Scientist: The binder covers a surface of loops, edged by helices and strands, on a DUF3828 domain-containing protein from Comamonas. The target is: MKSIAKFLLFLGLSWLLSGCMKPEAPTGNTSAETDIRQKVAELYAKHGKSSDSLYSHAISADLFSADLHHLLQQALAVTRADQERIAKSEHPSDKPAMLEGSIVSSLYEGPTGYSIQSIEIAESTQPLGAQATVRVTLENTSVSPTASWTDSVELVNAFDSGWRVANIRFSPEIGHSSDLVTDLQAFISGQP

The starting minibinder, 63 residues long, is: SEEEEIEWLREVLRELDEATPEDWLRLSLKYGFLMRISRPRSHELRELKDQVLEKFREFFRRR

Modelled complex:
Amino acid sequence: MKSIAKFLLFLGLSWLLSGCMKPEAPTGNTSAETDIRQKVAELYAKHGKSSDSLYSHAISADLFSADLHHLLQQALAVTRADQERIAKSEHPSDKPAMLEGSIVSSLYEGPTGYSIQSIEIAESTQPLGAQATVRVTLENTSVSPTASWTDSVELVNAFDSGWRVANIRFSPEIGHSSDLVTDLQAFISGQP
Amino acid sequence: SEEEEIEWLREVLRELDEATPEDWLRLSLKYGFLMRISRPRSHELRELKDQVLEKFREFFRRR
Repeated sequence: MKSIAKFLLFLGLSWLLSGCMKPEAPTGNTSAETDIRQKVAELYAKHGKSSDSLYSHAISADLFSADLHHLLQQALAVTRADQERIAKSEHPSDKPAMLEGSIVSSLYEGPTGYSIQSIEIAESTQPLGAQATVRVTLENTSVSPTASWTDSVELVNAFDSGWRVANIRFSPEIGHSSDLVTDLQAFISGQP
Repeated sequence: SEEEEIEWLREVLRELDEATPEDWLRLSLKYGFLMRISRPRSHELRELKDQVLEKFREFFRRR
């Protein structure tokens, strides 16, 4: 009446069906996979080729997790501070310290194309920390033979607010076992 | 030291200048990581870094 019993039963029925053949009902994975695929596409379309768009446009808070977005803003602040130093230097036309090339791929020149190999969403998804890992095969067709490698894009969905890129793990098979977060921290500290 | 960094970049540039096309991807992967995030502290380091980056652009001329 005024207790929990008034809020309708809806959980107890699934216990009795554990021994029955169940249809494989659609899950939230279809919607999650669509959002994840769109974010990976946006990542490489905007930032795959070079870091220029990081300096010429506002960094998307809908693409990047809060922590990664903050690191990117700190890196931009490093560049702005260095621009001021250079303007007062003996060589005021020098380029400042800045992120250069593609920082979102293992290859400096970035990919010309990609394909998603797998999307793994954490089974124990929590509203506060749902996570996904996307294995991406990337290629660059501007060199012959075509370059190809695999990176892992890590995403989070905090508070069901949408999937956002949180990190990228680079290809260890090419001798680079670092990740985007670590690289940004090295740039920010000046100790690469 | 800055002098050690200058010497290192000059060695990198020599290696890139001597490279044949079959070496280009390997060398870009080998050195590209540092070129992404290194912060040149002097005019000479800035200029040497730019020469390395121009060589990388030559490797991947199709845009």

Colleague: Every structure and outcome here is a computational prediction, with no assay behind it.

Scientist: What does the first step, L25Y with F60Y, do to binding?

Colleague: Predicted binding falls sharply. On helix 2, Tyr25 keeps leucine's contact with target Ala147 and adds Leu107. On helix 3, Tyr60 hydrogen-bonds to target Lys49 but leaves Leu107, Asn140 and Val143. Its hydroxyl may suit that partly nonpolar patch poorly.

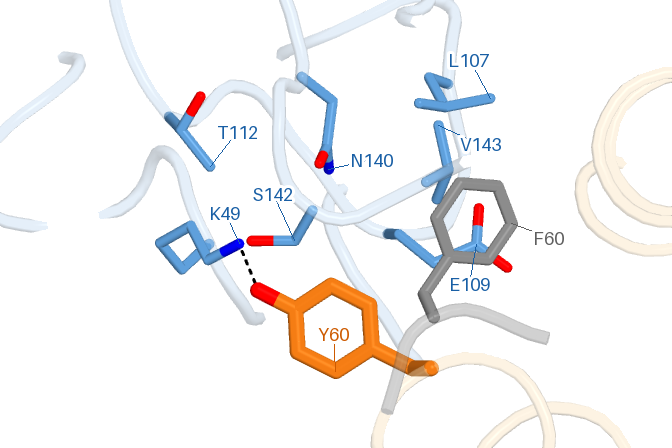
F60Y near target Lys49, Glu109 and Val143, with the old side chain gray, the new one orange and target residues blue. Dashes in these pictures mark polar contacts in a single prediction; only those that persist from model to model count as bonds in the text.

Scientist: Is L29N with P40Q an improvement?

Colleague: No, it's a large predicted setback. Leu29, on helix 2, rests against target Leu107 and Ile174, while loop residue Pro40 only grazes the target. The variant has no reliable pose, so I can only suspect that polar asparagine spoils a hydrophobic contact.

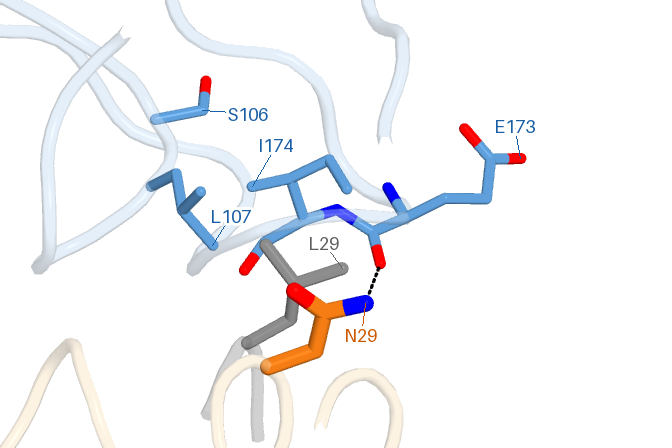
L29N beside target Leu107 and Ile174.

Scientist: Does R36H with F60Y weaken the interaction?

Colleague: Yes, greatly in the model. Arg36, on helix 2, hydrogen-bonds to the backbone of target Glu100, Ser102, Ser105 and Ser106. The shorter histidine keeps only packing against Ile103 and Tyr108, and the binder shifts. Tyr60 again leaves target Leu107, so either change could be responsible.

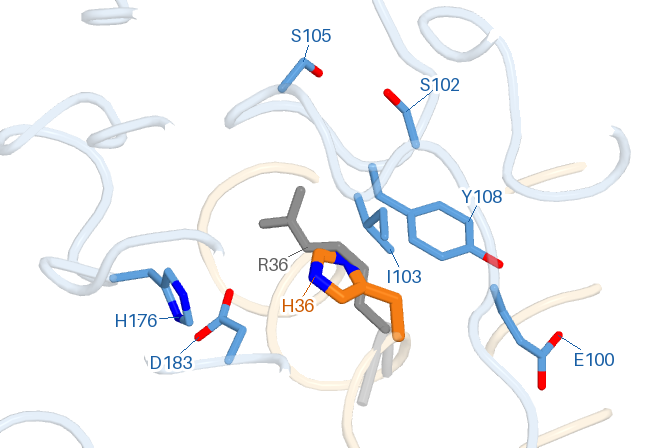
R36H among target Glu100, Ser102, Ser105 and Tyr108.

Scientist: Does M35Q with D50E gain binding?

Colleague: No, it is predicted to lose a great deal. Gln35 gives up methionine's packing on target Tyr108. Glu50, on helix 3, reaches the target where aspartate does not, forming a salt bridge with Lys95 but approaching the like-charged Glu100. The pose shifts, and the binder's Arg46 loses its bridge to Glu100.

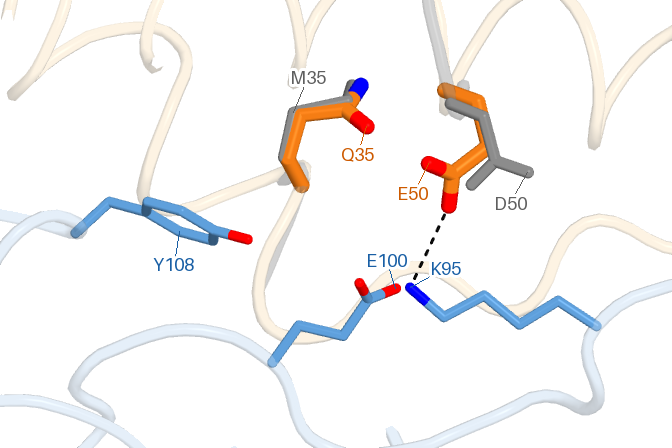
M35Q and D50E with target Lys95, Glu100 and Tyr108.

Scientist: Does I37V with R46L make a better or worse binder?

Colleague: A worse one, by prediction. Valine keeps isoleucine's contacts with target Asp183 and Phe187. Leu46, on helix 3, cannot replace arginine's salt bridge to target Glu100, and the binder's Lys49 loses its bridge there too. Lost charge pairing is a plausible cause.

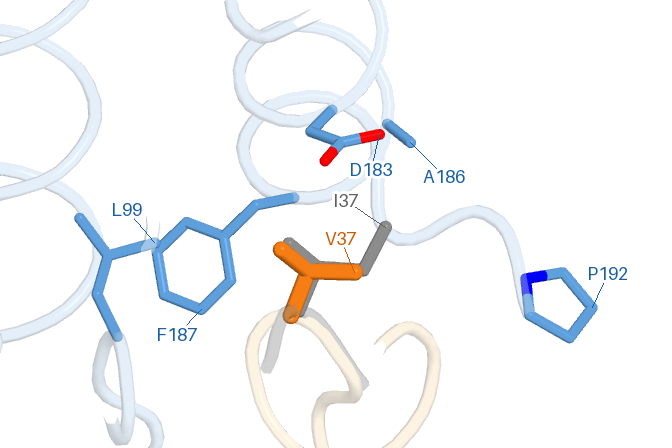
I37V beside target Asp183 and Phe187.

Scientist: What follows from S38F with R63L?

Colleague: Enhanced predicted binding, so both changes enter the running best. Loop position 38 has no lasting target contact either way. At the binder's tip, Arg63 only brushes target Ser142, whereas leucine packs on Val143. The binder's Trp24 also reaches Val143, and its Ser28 hydrogen-bonds to Glu109. Better coverage of that edge may explain the gain.

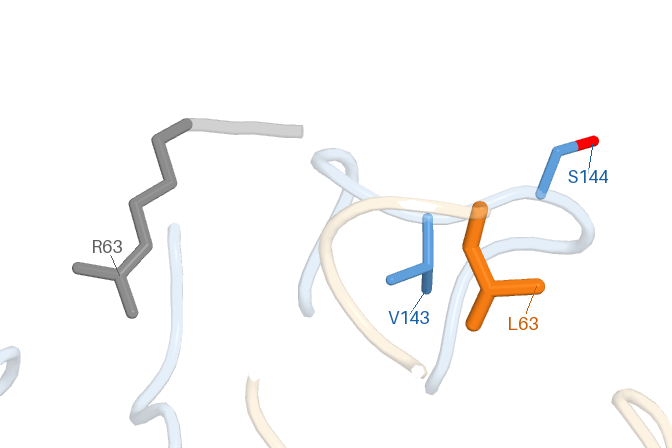
R63L near target Val143 and Ser144, with the old binder laid onto the new pose.

Scientist: Does S28T with R39H improve on the new running best?

Colleague: No, it's predicted to be far worse. Thr28 preserves the hydrogen bond to target Glu109 and adds Leu107. Loop residue Arg39 lies along target Val78, Ala97, Phe187 and Gly190, bonding to the backbone of Phe187 and Ile188. Histidine retains only packing on Ala97 and Phe187, probably for lack of reach.

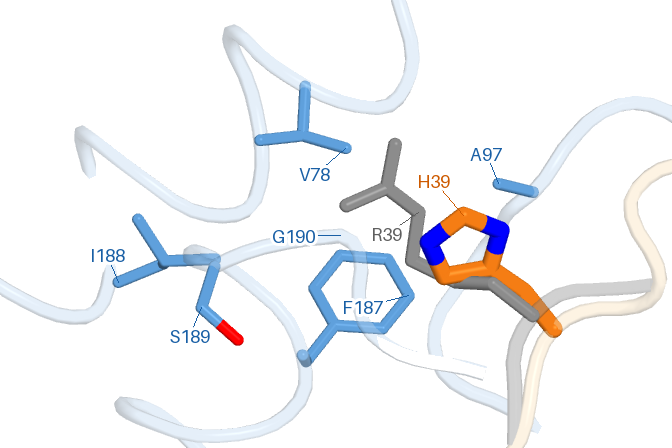
R39H among target Val78, Ala97, Phe187 and Ile188.

Scientist: Does I37V with L53S loosen the interaction?

Colleague: Yes, the modelled interaction is much weaker. Val37 loses target Ala186. On helix 3, Ser53 trades leucine's packing on target Tyr108 for a hydrogen bond to Glu100, which may not repay uncovering the aromatic ring.

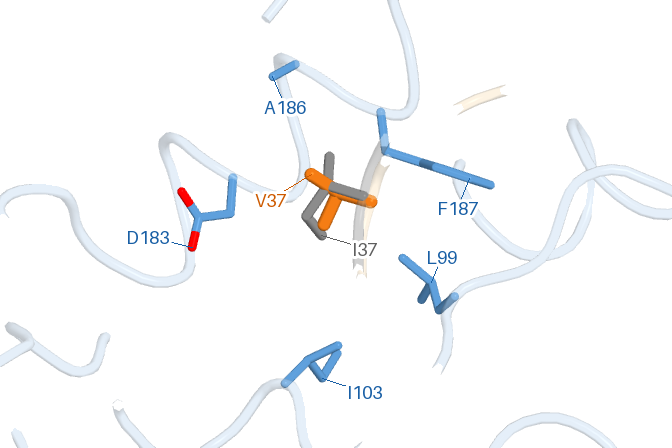
I37V near target Asp183, Ala186 and Phe187.

Scientist: Is L29F with L63Q a gain-of-binding variant?

Colleague: Yes, it gains predicted binding and becomes the running best, still carrying Phe38. Phe29 keeps leucine's contacts with target Ser106, Leu107 and Ile174 and also reaches Trp149, suggesting the larger ring fills this hydrophobic patch better. Gln63 still touches target Val143, and the binder's Arg36 swaps a hydrogen bond from His176 to Ser177. Neither change is tested alone.

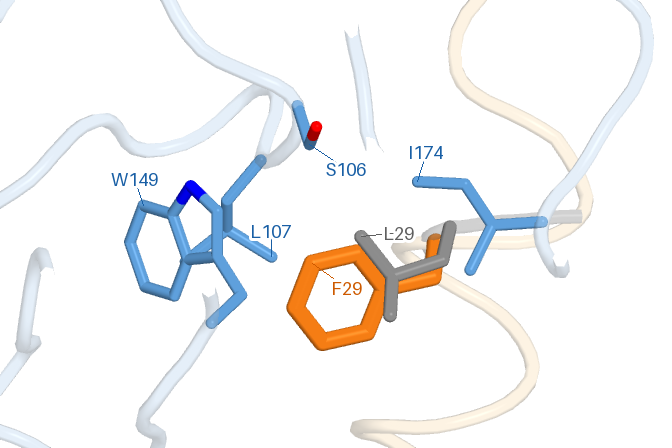
L29F among target Ser106, Leu107, Trp149 and Ile174.

Scientist: Is E11K with R41H better or worse?

Colleague: Worse, as computed. Position 11, on helix 1, stays clear of the target, and loop position 41 goes from grazing target Gly190 to grazing Arg85. The binder's Arg36 loses its bond to Ser177, but the changed residues' own contacts don't explain the result.

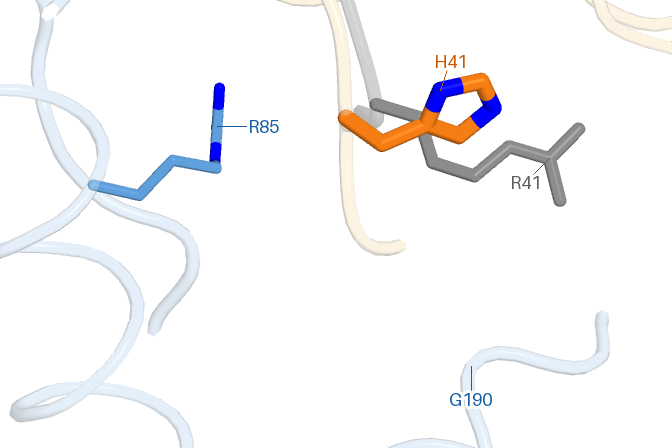
R41H near target Arg85 and Gly190.

Scientist: How do R46S and K49R affect binding?

Colleague: They reduce predicted binding. Ser46 keeps target Asp94 but loses arginine's packing and backbone hydrogen bond at Lys95. The binder's Arg49 takes up a bond to that backbone, yet abandons lysine's salt bridge to target Glu100. Keeping a positive charge evidently doesn't guarantee keeping its pairing.

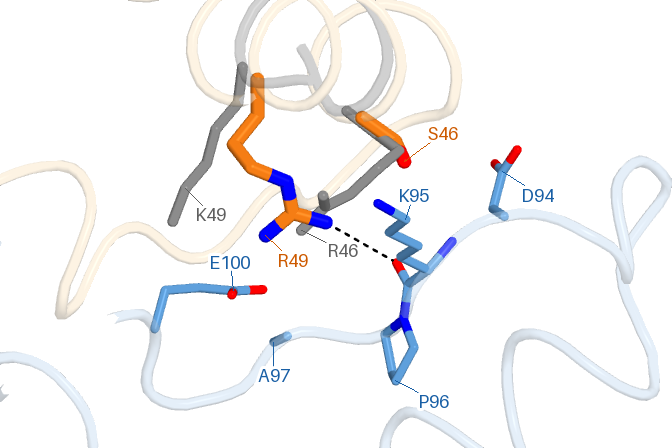
R46S and K49R with target Asp94, Lys95 and Glu100.

Scientist: Is L25I with K30H an improvement?

Colleague: No, it's predicted to fall behind. Ile25 adds target Val143 and Pro145 to Ala147, and His30 packs on target His176, which lysine only skims. However, the binder's Ser28 loses its bond to Glu109 and its Phe33 leaves Ala186. The new contacts may come at the cost of how helix 2 sits.

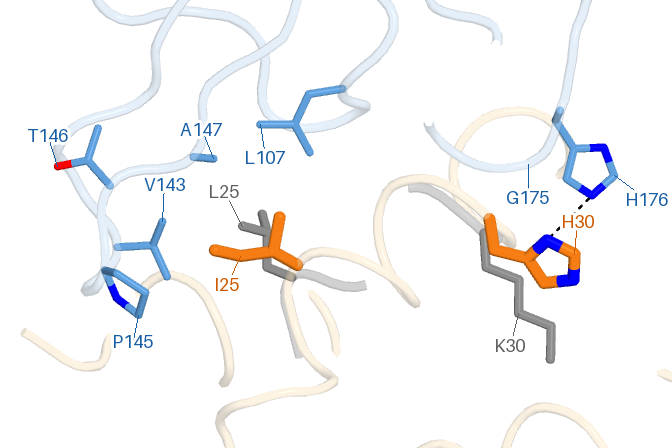
L25I and K30H with target Val143, Pro145, Ala147 and His176.

Scientist: Does L25V with M35W weaken the interaction?

Colleague: Yes, severely in the prediction. Val25 keeps target Ala147 and adds Val143. Trp35 loses methionine's contact with target Tyr108 and hardly meets Glu100, while neighbouring Arg36 loses its backbone bond to Glu100. The rigid, bulky ring may not fit where flexible methionine does.

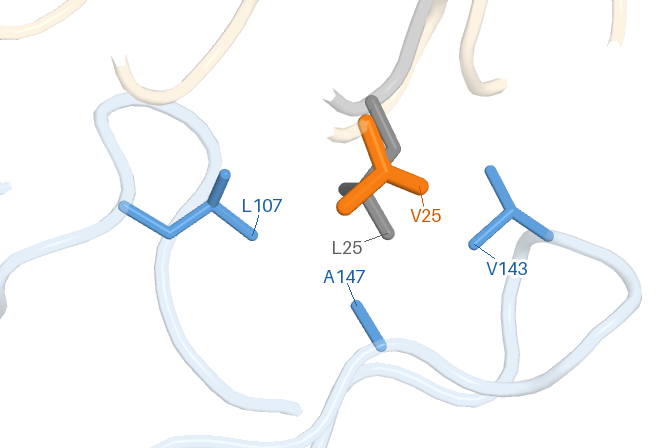
L25V near target Leu107, Val143 and Ala147.

Scientist: Does F33N with R36L gain binding?

Colleague: No, it loses predicted binding. Asn33, on helix 2, keeps target His176 and hydrogen-bonds to Asp183, but gives up Ala186 and Pro192. Leu36 still packs on target Ile103 and Tyr108, yet lacks arginine's hydrogen bonds and its salt bridge to Asp183. Nonpolar bulk seems to do only part of arginine's job.

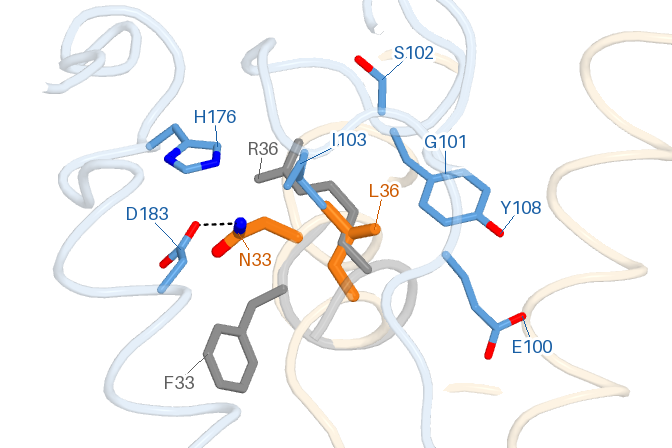
R36L and F33N among target Ile103, Tyr108, His176 and Asp183.

Scientist: Does L25P with F60Y make a better or worse binder?

Colleague: A far worse one in the model. Pro25 touches target Pro145 as well as Ala147, but proline lacks the backbone NH that helices rely on and may distort helix 2. Tyr60 loses target Val143, and the binder's Arg36 loses its links to Ser177 and Asp183.

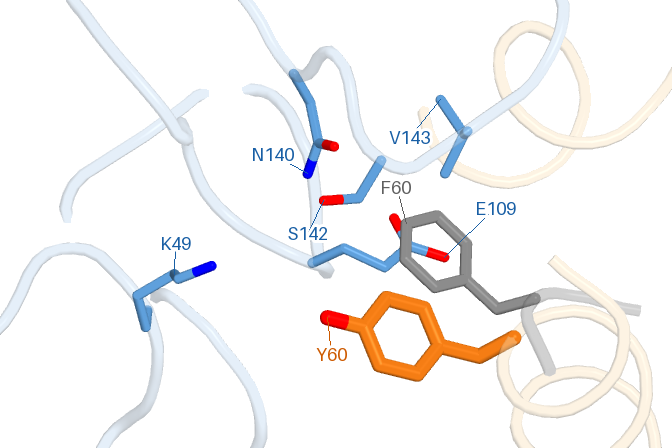
F60Y near target Glu109, Ser142 and Val143.

Scientist: Which design is best overall?

Colleague: The one carrying L29F, S38F and R63Q relative to the start. It has better predicted binding and a confidently modelled interface: SEEEEIEWLREVLRELDEATPEDWLRLSFKYGFLMRIFRPRSHELRELKDQVLEKFREFFRRQ

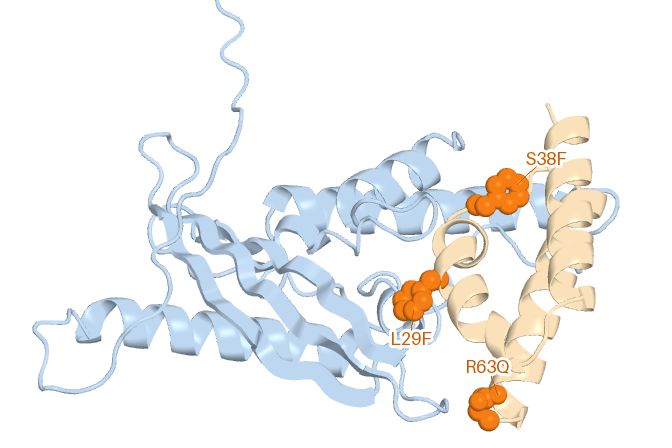
The final complex, with the target pale blue, the binder pale orange and side chains that differ from the start as orange spheres.

Scientist: What does this target want from a binder?

Colleague: Changes come in pairs, so individual preferences are inferred. The predictions favor long arginines at binder positions 36 and 39, bonding to the target's backbone, and positive residues on helix 3, with Arg46 against target Lys95 and Lys49 paired with Glu100.

Around these they favor hydrophobic packing: Phe29 against target Leu107, Trp149 and Ile174, Phe33 against His176 and Ala186, Ile37 against Phe187, Met35 and Leu53 against Tyr108, Leu25 against Ala147, and Phe60 against Val143. Leucine or glutamine at binder position 63 also reaches Val143.

They argue against shortening those arginines, making the packing residues polar, or putting tryptophan at 35, proline at 25 or tyrosine at 60. A new hydrogen bond is no sure replacement for lost packing.